# Fitting an antibody to redox-active disulfide protein 2

The surface this antibody covers on bacterial redox-active disulfide protein 2 includes a short helix and the loops beside it, where greasy side chains sit among charged ones. We follow an antibody Fv as a script tries mutations, each time starting from the current lead. Every structure and every change in binding here comes from a computational model, and none is measured.

Target sequence: MEIKVLGIGCPNCQALEREVYNALAELGIAASVQKVKELEEITKHGVFVTPALVINGKVKAAGRVPSRAELKRIIQQEATG

Starting design: VH: EVQLVESGGGVVQPGRSLRLSCAASGFTFSSYLMHWVRQAPGKGPEWVAVISPSGSSTHSADSVKGRFTISRDNSFNTLYLQMNSLGPEDTAVYYCARDTLVRGNYYSFMLIYFWGQGTLVTVSS VL: QSVLTQPPSVSGAPGQRVTISCTGSSSDGEPPFLWHWYQQLPGRAPKLLIFDENKRPSGVPDRFSGSKSGTSASLAITGLQTEDEAYYYCQSLYGTITSMVFGGGTKVTVL

Antibody residues carry HC for heavy chain or LC for light chain, numbered sequentially along each chain. Residues without a prefix belong to the target.

At the start, CDR-H2 lies against the helix bearing L39, E40 and T43. Several heavy-chain side chains surround F48, and CDR-L1 reaches G63 and R64.

## Around F48 and R64

Q: What does LC T98Q do in CDR-L3?

A: Predicted affinity is much higher, and this design becomes the current lead. The threonine only grazes F48 and V49. Glutamine hydrogen-bonds to the backbone of G46, F48 and V49 while resting against V47 and V49. Its longer reach and its amide, which can both donate and accept hydrogen bonds, probably suit the exposed backbone of this loop.

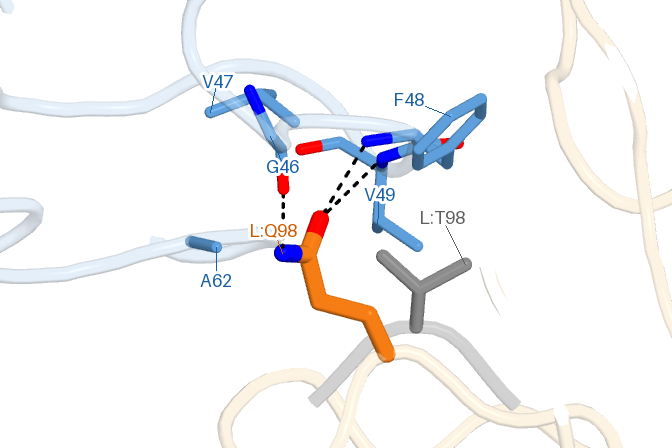
LC T98Q beside target residues G46 to V49 and A62, with the old side chain gray, the new one orange and the target blue. Only one of the repeated predictions is pictured each time, with dashes for its possible hydrogen bonds; only those that persist from model to model count as bonds in the text.

Q: What about HC N105K, S108G and M110Q together in CDR-H3?

A: The prediction hardly moves, so the lead stays. HC Q110 hydrogen-bonds to the backbone of F48, which the methionine only brushed, and HC S57 gains contact with F48. However, HC L33 loses F48, and HC F109 loses both L39 and F48. Neither HC K105 nor HC G108 holds a steady contact. The new bond may simply offset the lost packing.

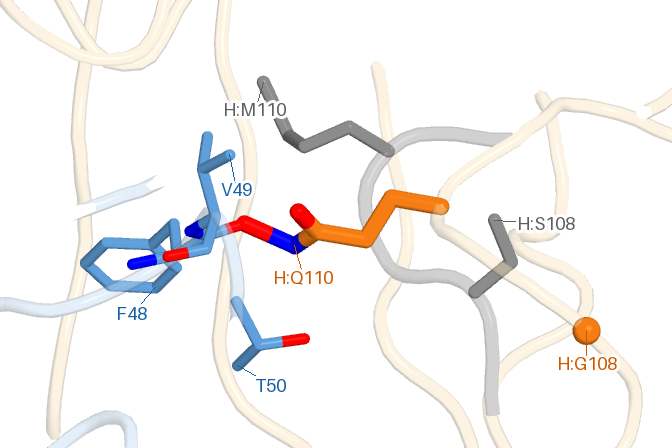
HC M110Q and S108G near F48, V49 and T50, with the old binder laid onto the new pose.

Q: How does LC E30D fare in CDR-L1?

A: It comes out level in the prediction and is not kept. The glutamate lies against R64 and forms a salt bridge, while the shorter aspartate makes no steady contact. That bridge seems to be worth little, as is common for charge pairs exposed to water.

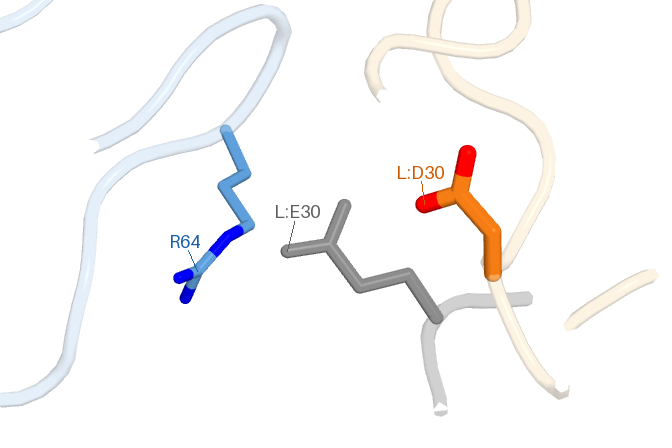
LC E30D and the target's R64.

## CDR-H2 and the helix

Q: What happens with HC S52R?

A: This design is expected to be a far weaker binder. The serine hydrogen-bonds to E40 and sits against T43. With arginine, the model cannot place the antibody reliably. A positive charge near E40 looks attractive, but the long side chain probably does not fit where serine does.

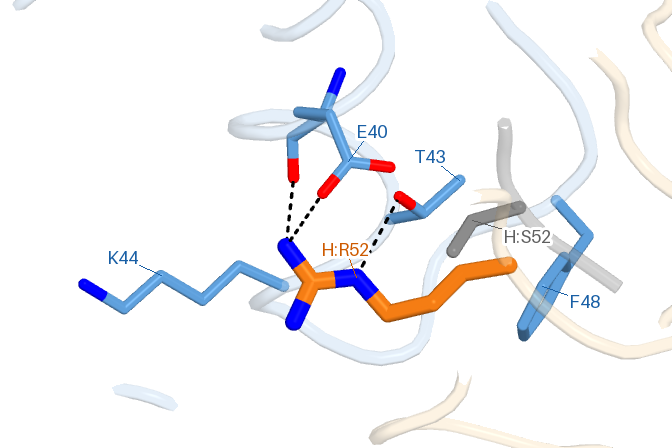
HC S52R with E40, T43, K44 and F48.

Q: And HC P53L and S54K, combined with LC Q98L?

A: Predicted affinity is lower. HC L53 still touches L39, and CDR-H2 picks up backbone hydrogen bonds with E40 and K44. HC K54 keeps its backbone bond to E40 but lacks the serine's side-chain bond. LC L98 has no amide and loses its hold on the G46 to V49 loop. That loss is a plausible cause, though the mutations are not separated here.

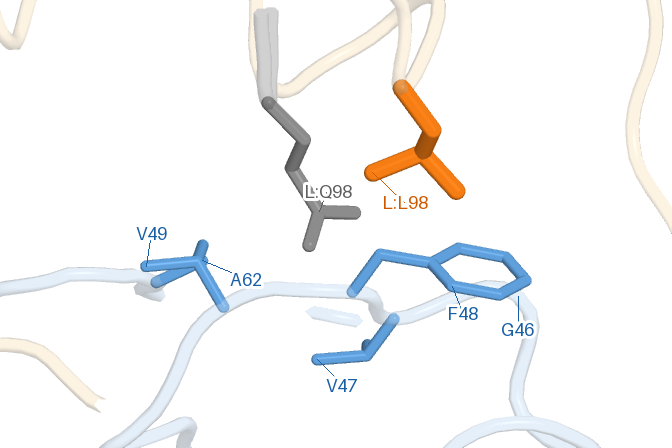
LC Q98L beside G46 to V49 and A62.

Q: Where do HC S54D, N105S and M110G leave the design?

A: It falls far behind in the prediction, with no dependable pose to inspect. HC S54 bonds to E40 through both backbone and side chain, so aspartate there might repel the glutamate. HC N105 and HC M110 make only glancing contacts in the lead, but glycine could also loosen CDR-H3. No single mutation can be blamed.

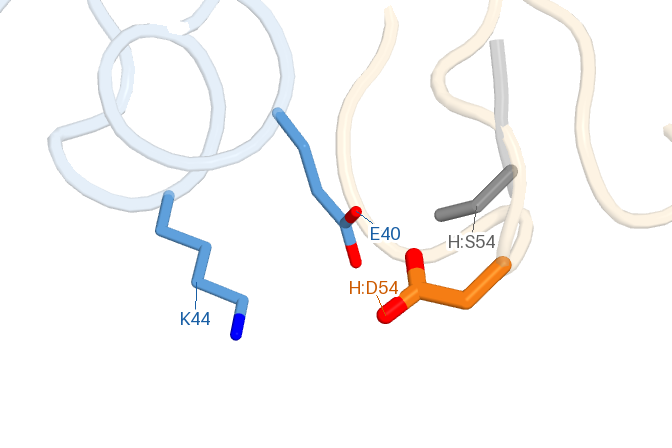
HC S54D with E40 and K44.

Q: What comes of HC L33D, S52D and Y106F?

A: Expected binding is much weaker, and the pose is too uncertain to read. In the lead, HC L33 rests on L39 and F48, HC S52 bonds to E40, and HC Y106 skims I8 and C10. The aspartates would put charge against a greasy patch and beside an acid. Either could be costly.

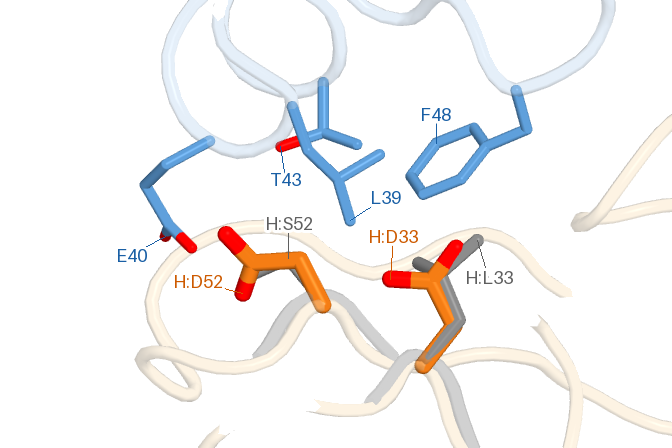
HC S52D and L33D near L39, E40, T43 and F48, with the variant laid onto the earlier design's pose.

## Across the CDR loops

Q: What does HC S108G do by itself?

A: Predicted affinity is essentially unchanged, and the lead keeps its serine. That residue has no steady target contact, and glycine only brushes T50. The side chain appears to contribute little.

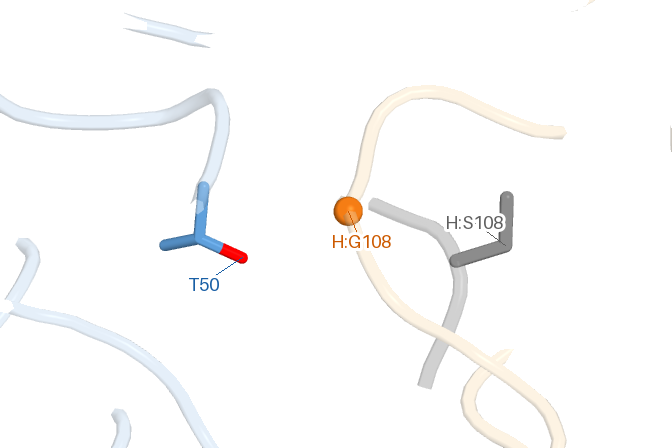
HC S108G and the target's T50.

Q: How do HC G55Q, S57T and Y106M perform?

A: The design is expected to be a weaker binder. HC T57 keeps the bond to the T43 backbone and adds contact with F48. Position 55 of HC stays clear of the target, and HC M106 just reaches C10. Meanwhile, HC S52 loses its bond to E40. Replacing a loop glycine may shift CDR-H2, but the contacts do not settle the cause.

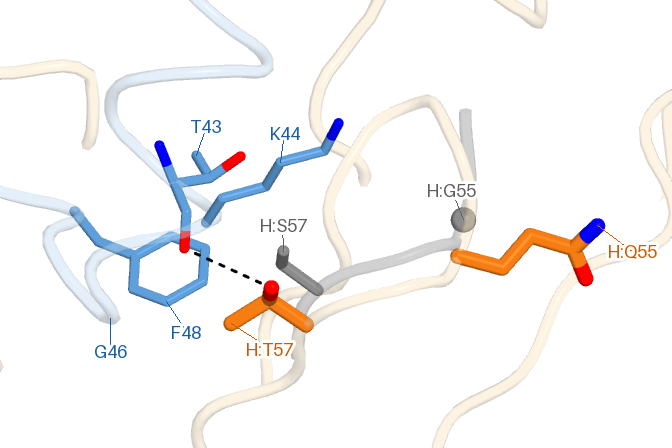
HC S57T and G55Q near T43, K44, G46 and F48.

Q: What about HC V50I with LC F33L and Q98T?

A: Predicted affinity drops sharply. HC I50 touches F48 as valine does, and LC L33 keeps G63 but loses V49. LC T98 gives up the bonds to the target's loop backbone. LC I97 gains F48, while the HC S52 contact with T43 and the R64 salt bridge disappear. Since this reverses LC T98Q, the missing glutamine likely explains much of the drop.

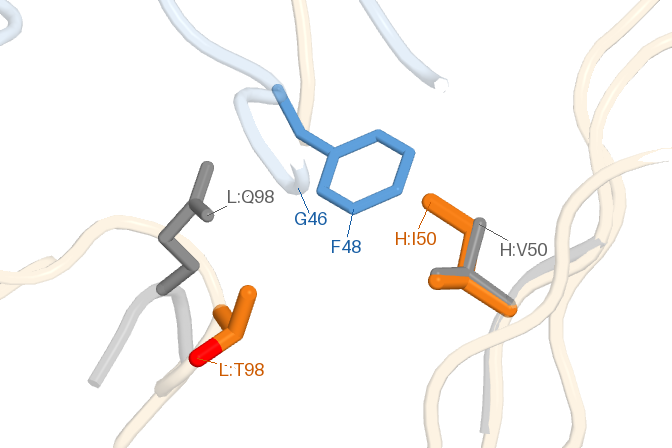
LC Q98T and HC V50I near G46 and F48, with the old binder laid onto the new pose.

Q: And HC S56D and H59Y with LC G95V?

A: This combination comes out well behind in the prediction. HC D56 replaces a hydrogen bond to E40 with a nearby like charge, and HC Y59 meets F48 as histidine does. LC V95 presses on A62 and G63, where glycine barely reaches A62. LC L93 gains V49, but LC F33 loses it, and the HC S57 bond to T43 and the R64 salt bridge go too. Repulsion and crowding could both contribute.

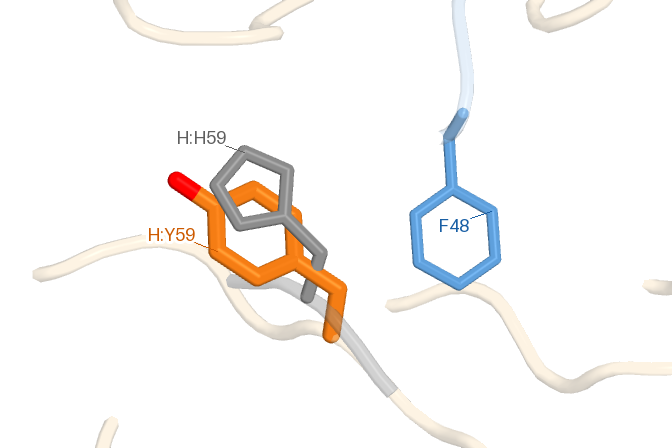
HC H59Y and the target's F48.

Q: What happens when HC N105K joins LC E30D and L93V?

A: Predicted affinity is higher, and all three mutations enter the current lead. LC V93 in CDR-L3 rests against V49, where leucine has no steady contact. HC K105 grazes I8 instead of C10, and LC D30 lets go of R64. Nearby, HC M110 settles on V49, LC F33 trades V49 for N12, and HC S57 gains F48 as HC L33 loses it.

LC E30D is neutral alone and HC N105K appears in an earlier neutral combination. Better packing around V49 is therefore a reasonable guess, but LC L93V is never tested alone.

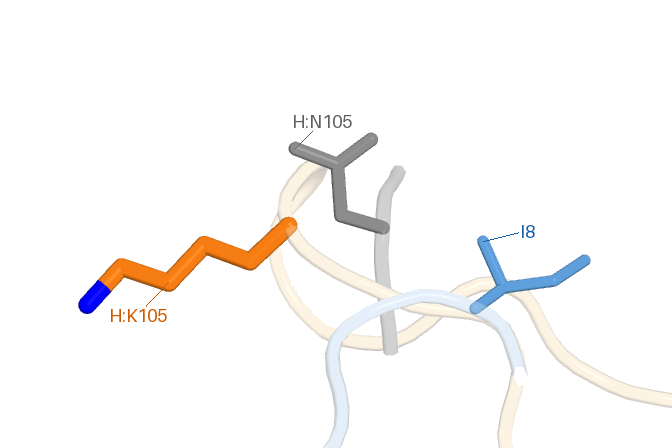
HC N105K and the target's I8.

Q: How does the new lead respond to LC G95T?

A: It is expected to become a much weaker binder. Threonine presses against A62 and G63, which glycine only skims. LC F33 loses N12 and P51, and HC S57 loses F48. As with the earlier valine, a branched side chain may crowd this spot or disturb a loop shape that glycine permits.

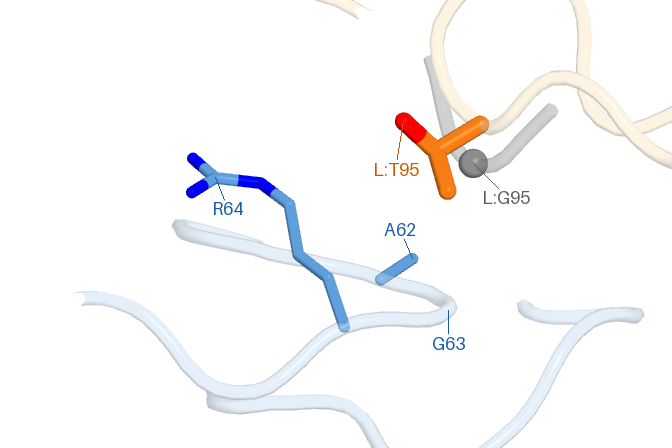
LC G95T with A62, G63 and R64.

## The hydrophobic patch and its rim

Q: What do HC K105M and F109W do alongside LC Q98Y?

A: Predicted affinity is far lower. HC F109 lies against L39, I42, F48, V49 and T50. Tryptophan adds I8 and a hydrogen bond to T50 but loses V49, and HC M105 makes no steady contact. LC Y98 touches V49 and A62 without the glutamine's backbone bonds. HC Y107 also loses I8, and HC M110 loses V49. The result fits the other replacements of LC Q98, and leaves the tryptophan's own effect unknown.

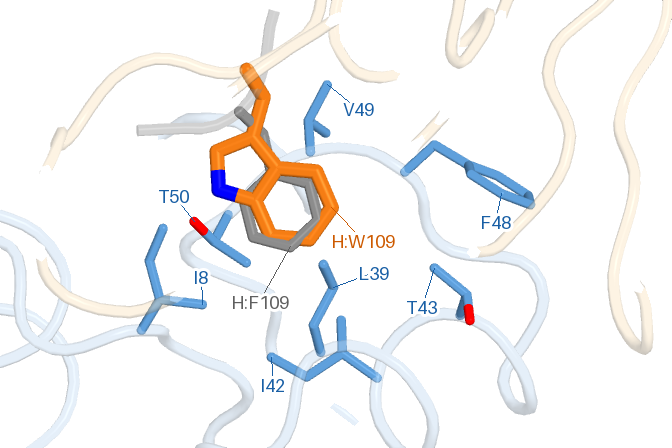
HC F109W among I8, L39, I42, T43, F48, V49 and T50.

Q: What about HC M110Y alone?

A: It comes out behind in the prediction. Tyrosine touches F48 and V49, just as methionine does. HC L33 regains F48, but HC S57 loses it, HC Y107 loses I8 and HC F109 loses L39. The rigid ring may displace neighbors that a flexible chain accommodates, which would also fit glutamine being tolerated in the earlier combination.

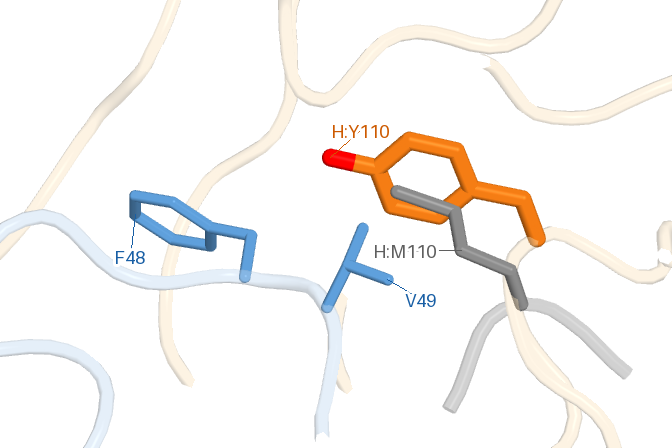
HC M110Y with F48 and V49.

Q: What does HC P53D do in CDR-H2?

A: The model expects a far weaker binder. Aspartate still touches L39, as proline does, but brings a negative charge close to E40. HC S54 loses its backbone bond to E40, HC S57 loses F48 and LC F33 loses P51. Repulsion is a likely cause, perhaps compounded by losing proline's rigidity.

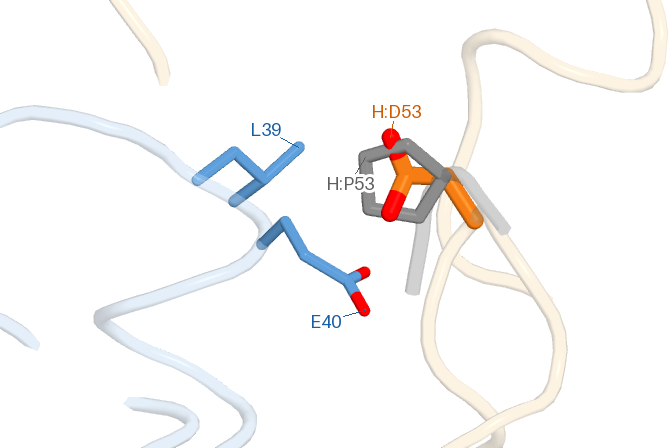
HC P53D with L39 and E40.

## The whole interface

The best design carries HC N105K and LC E30D, L93V and T98Q. Its modelled interface is confident, and its predicted affinity is much higher than that of the starting design.

Final design: VH: EVQLVESGGGVVQPGRSLRLSCAASGFTFSSYLMHWVRQAPGKGPEWVAVISPSGSSTHSADSVKGRFTISRDNSFNTLYLQMNSLGPEDTAVYYCARDTLVRGKYYSFMLIYFWGQGTLVTVSS VL: QSVLTQPPSVSGAPGQRVTISCTGSSSDGDPPFLWHWYQQLPGRAPKLLIFDENKRPSGVPDRFSGSKSGTSASLAITGLQTEDEAYYYCQSVYGTIQSMVFGGGTKVTVL

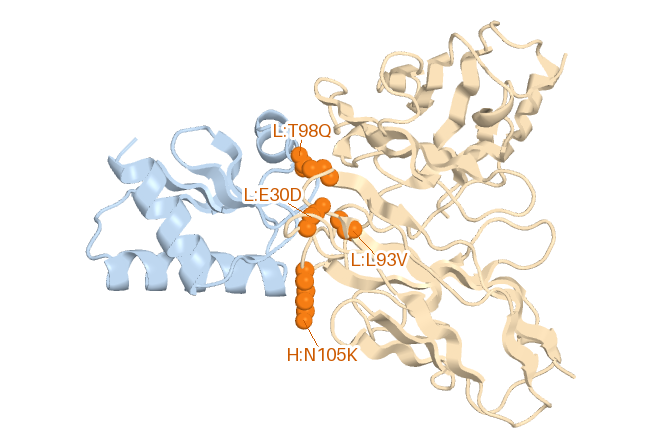
The final complex, with the target pale blue, the binder pale orange and the side chains that differ from the start shown as orange spheres.

The predictions most clearly favor glutamine at LC 98, where an amide can reach the backbone of G46, F48 and V49. Every design that replaces it falls behind.

On the hydrophobic patch, the favored design has HC F109 spanning L39 to T50, flexible HC M110 on F48 and V49, and compact LC V93 on V49. HC V50 and HC H59 also meet F48. Aromatic residues cover the edges, with HC Y106 and HC Y107 along I8 to P11 and LC F33 against N12, P51, G63 and R64, though none of these is tested alone.

At the helix, the predictions favor small, neutral hydrogen-bonding side chains: serines at HC 52, 54, 56 and 57 facing E40 and T43, with HC P53 on L39. The salt bridge to R64 appears dispensable. They argue against acids near E40, arginine at HC 52, tyrosine at HC 110, and branched side chains in place of LC G95.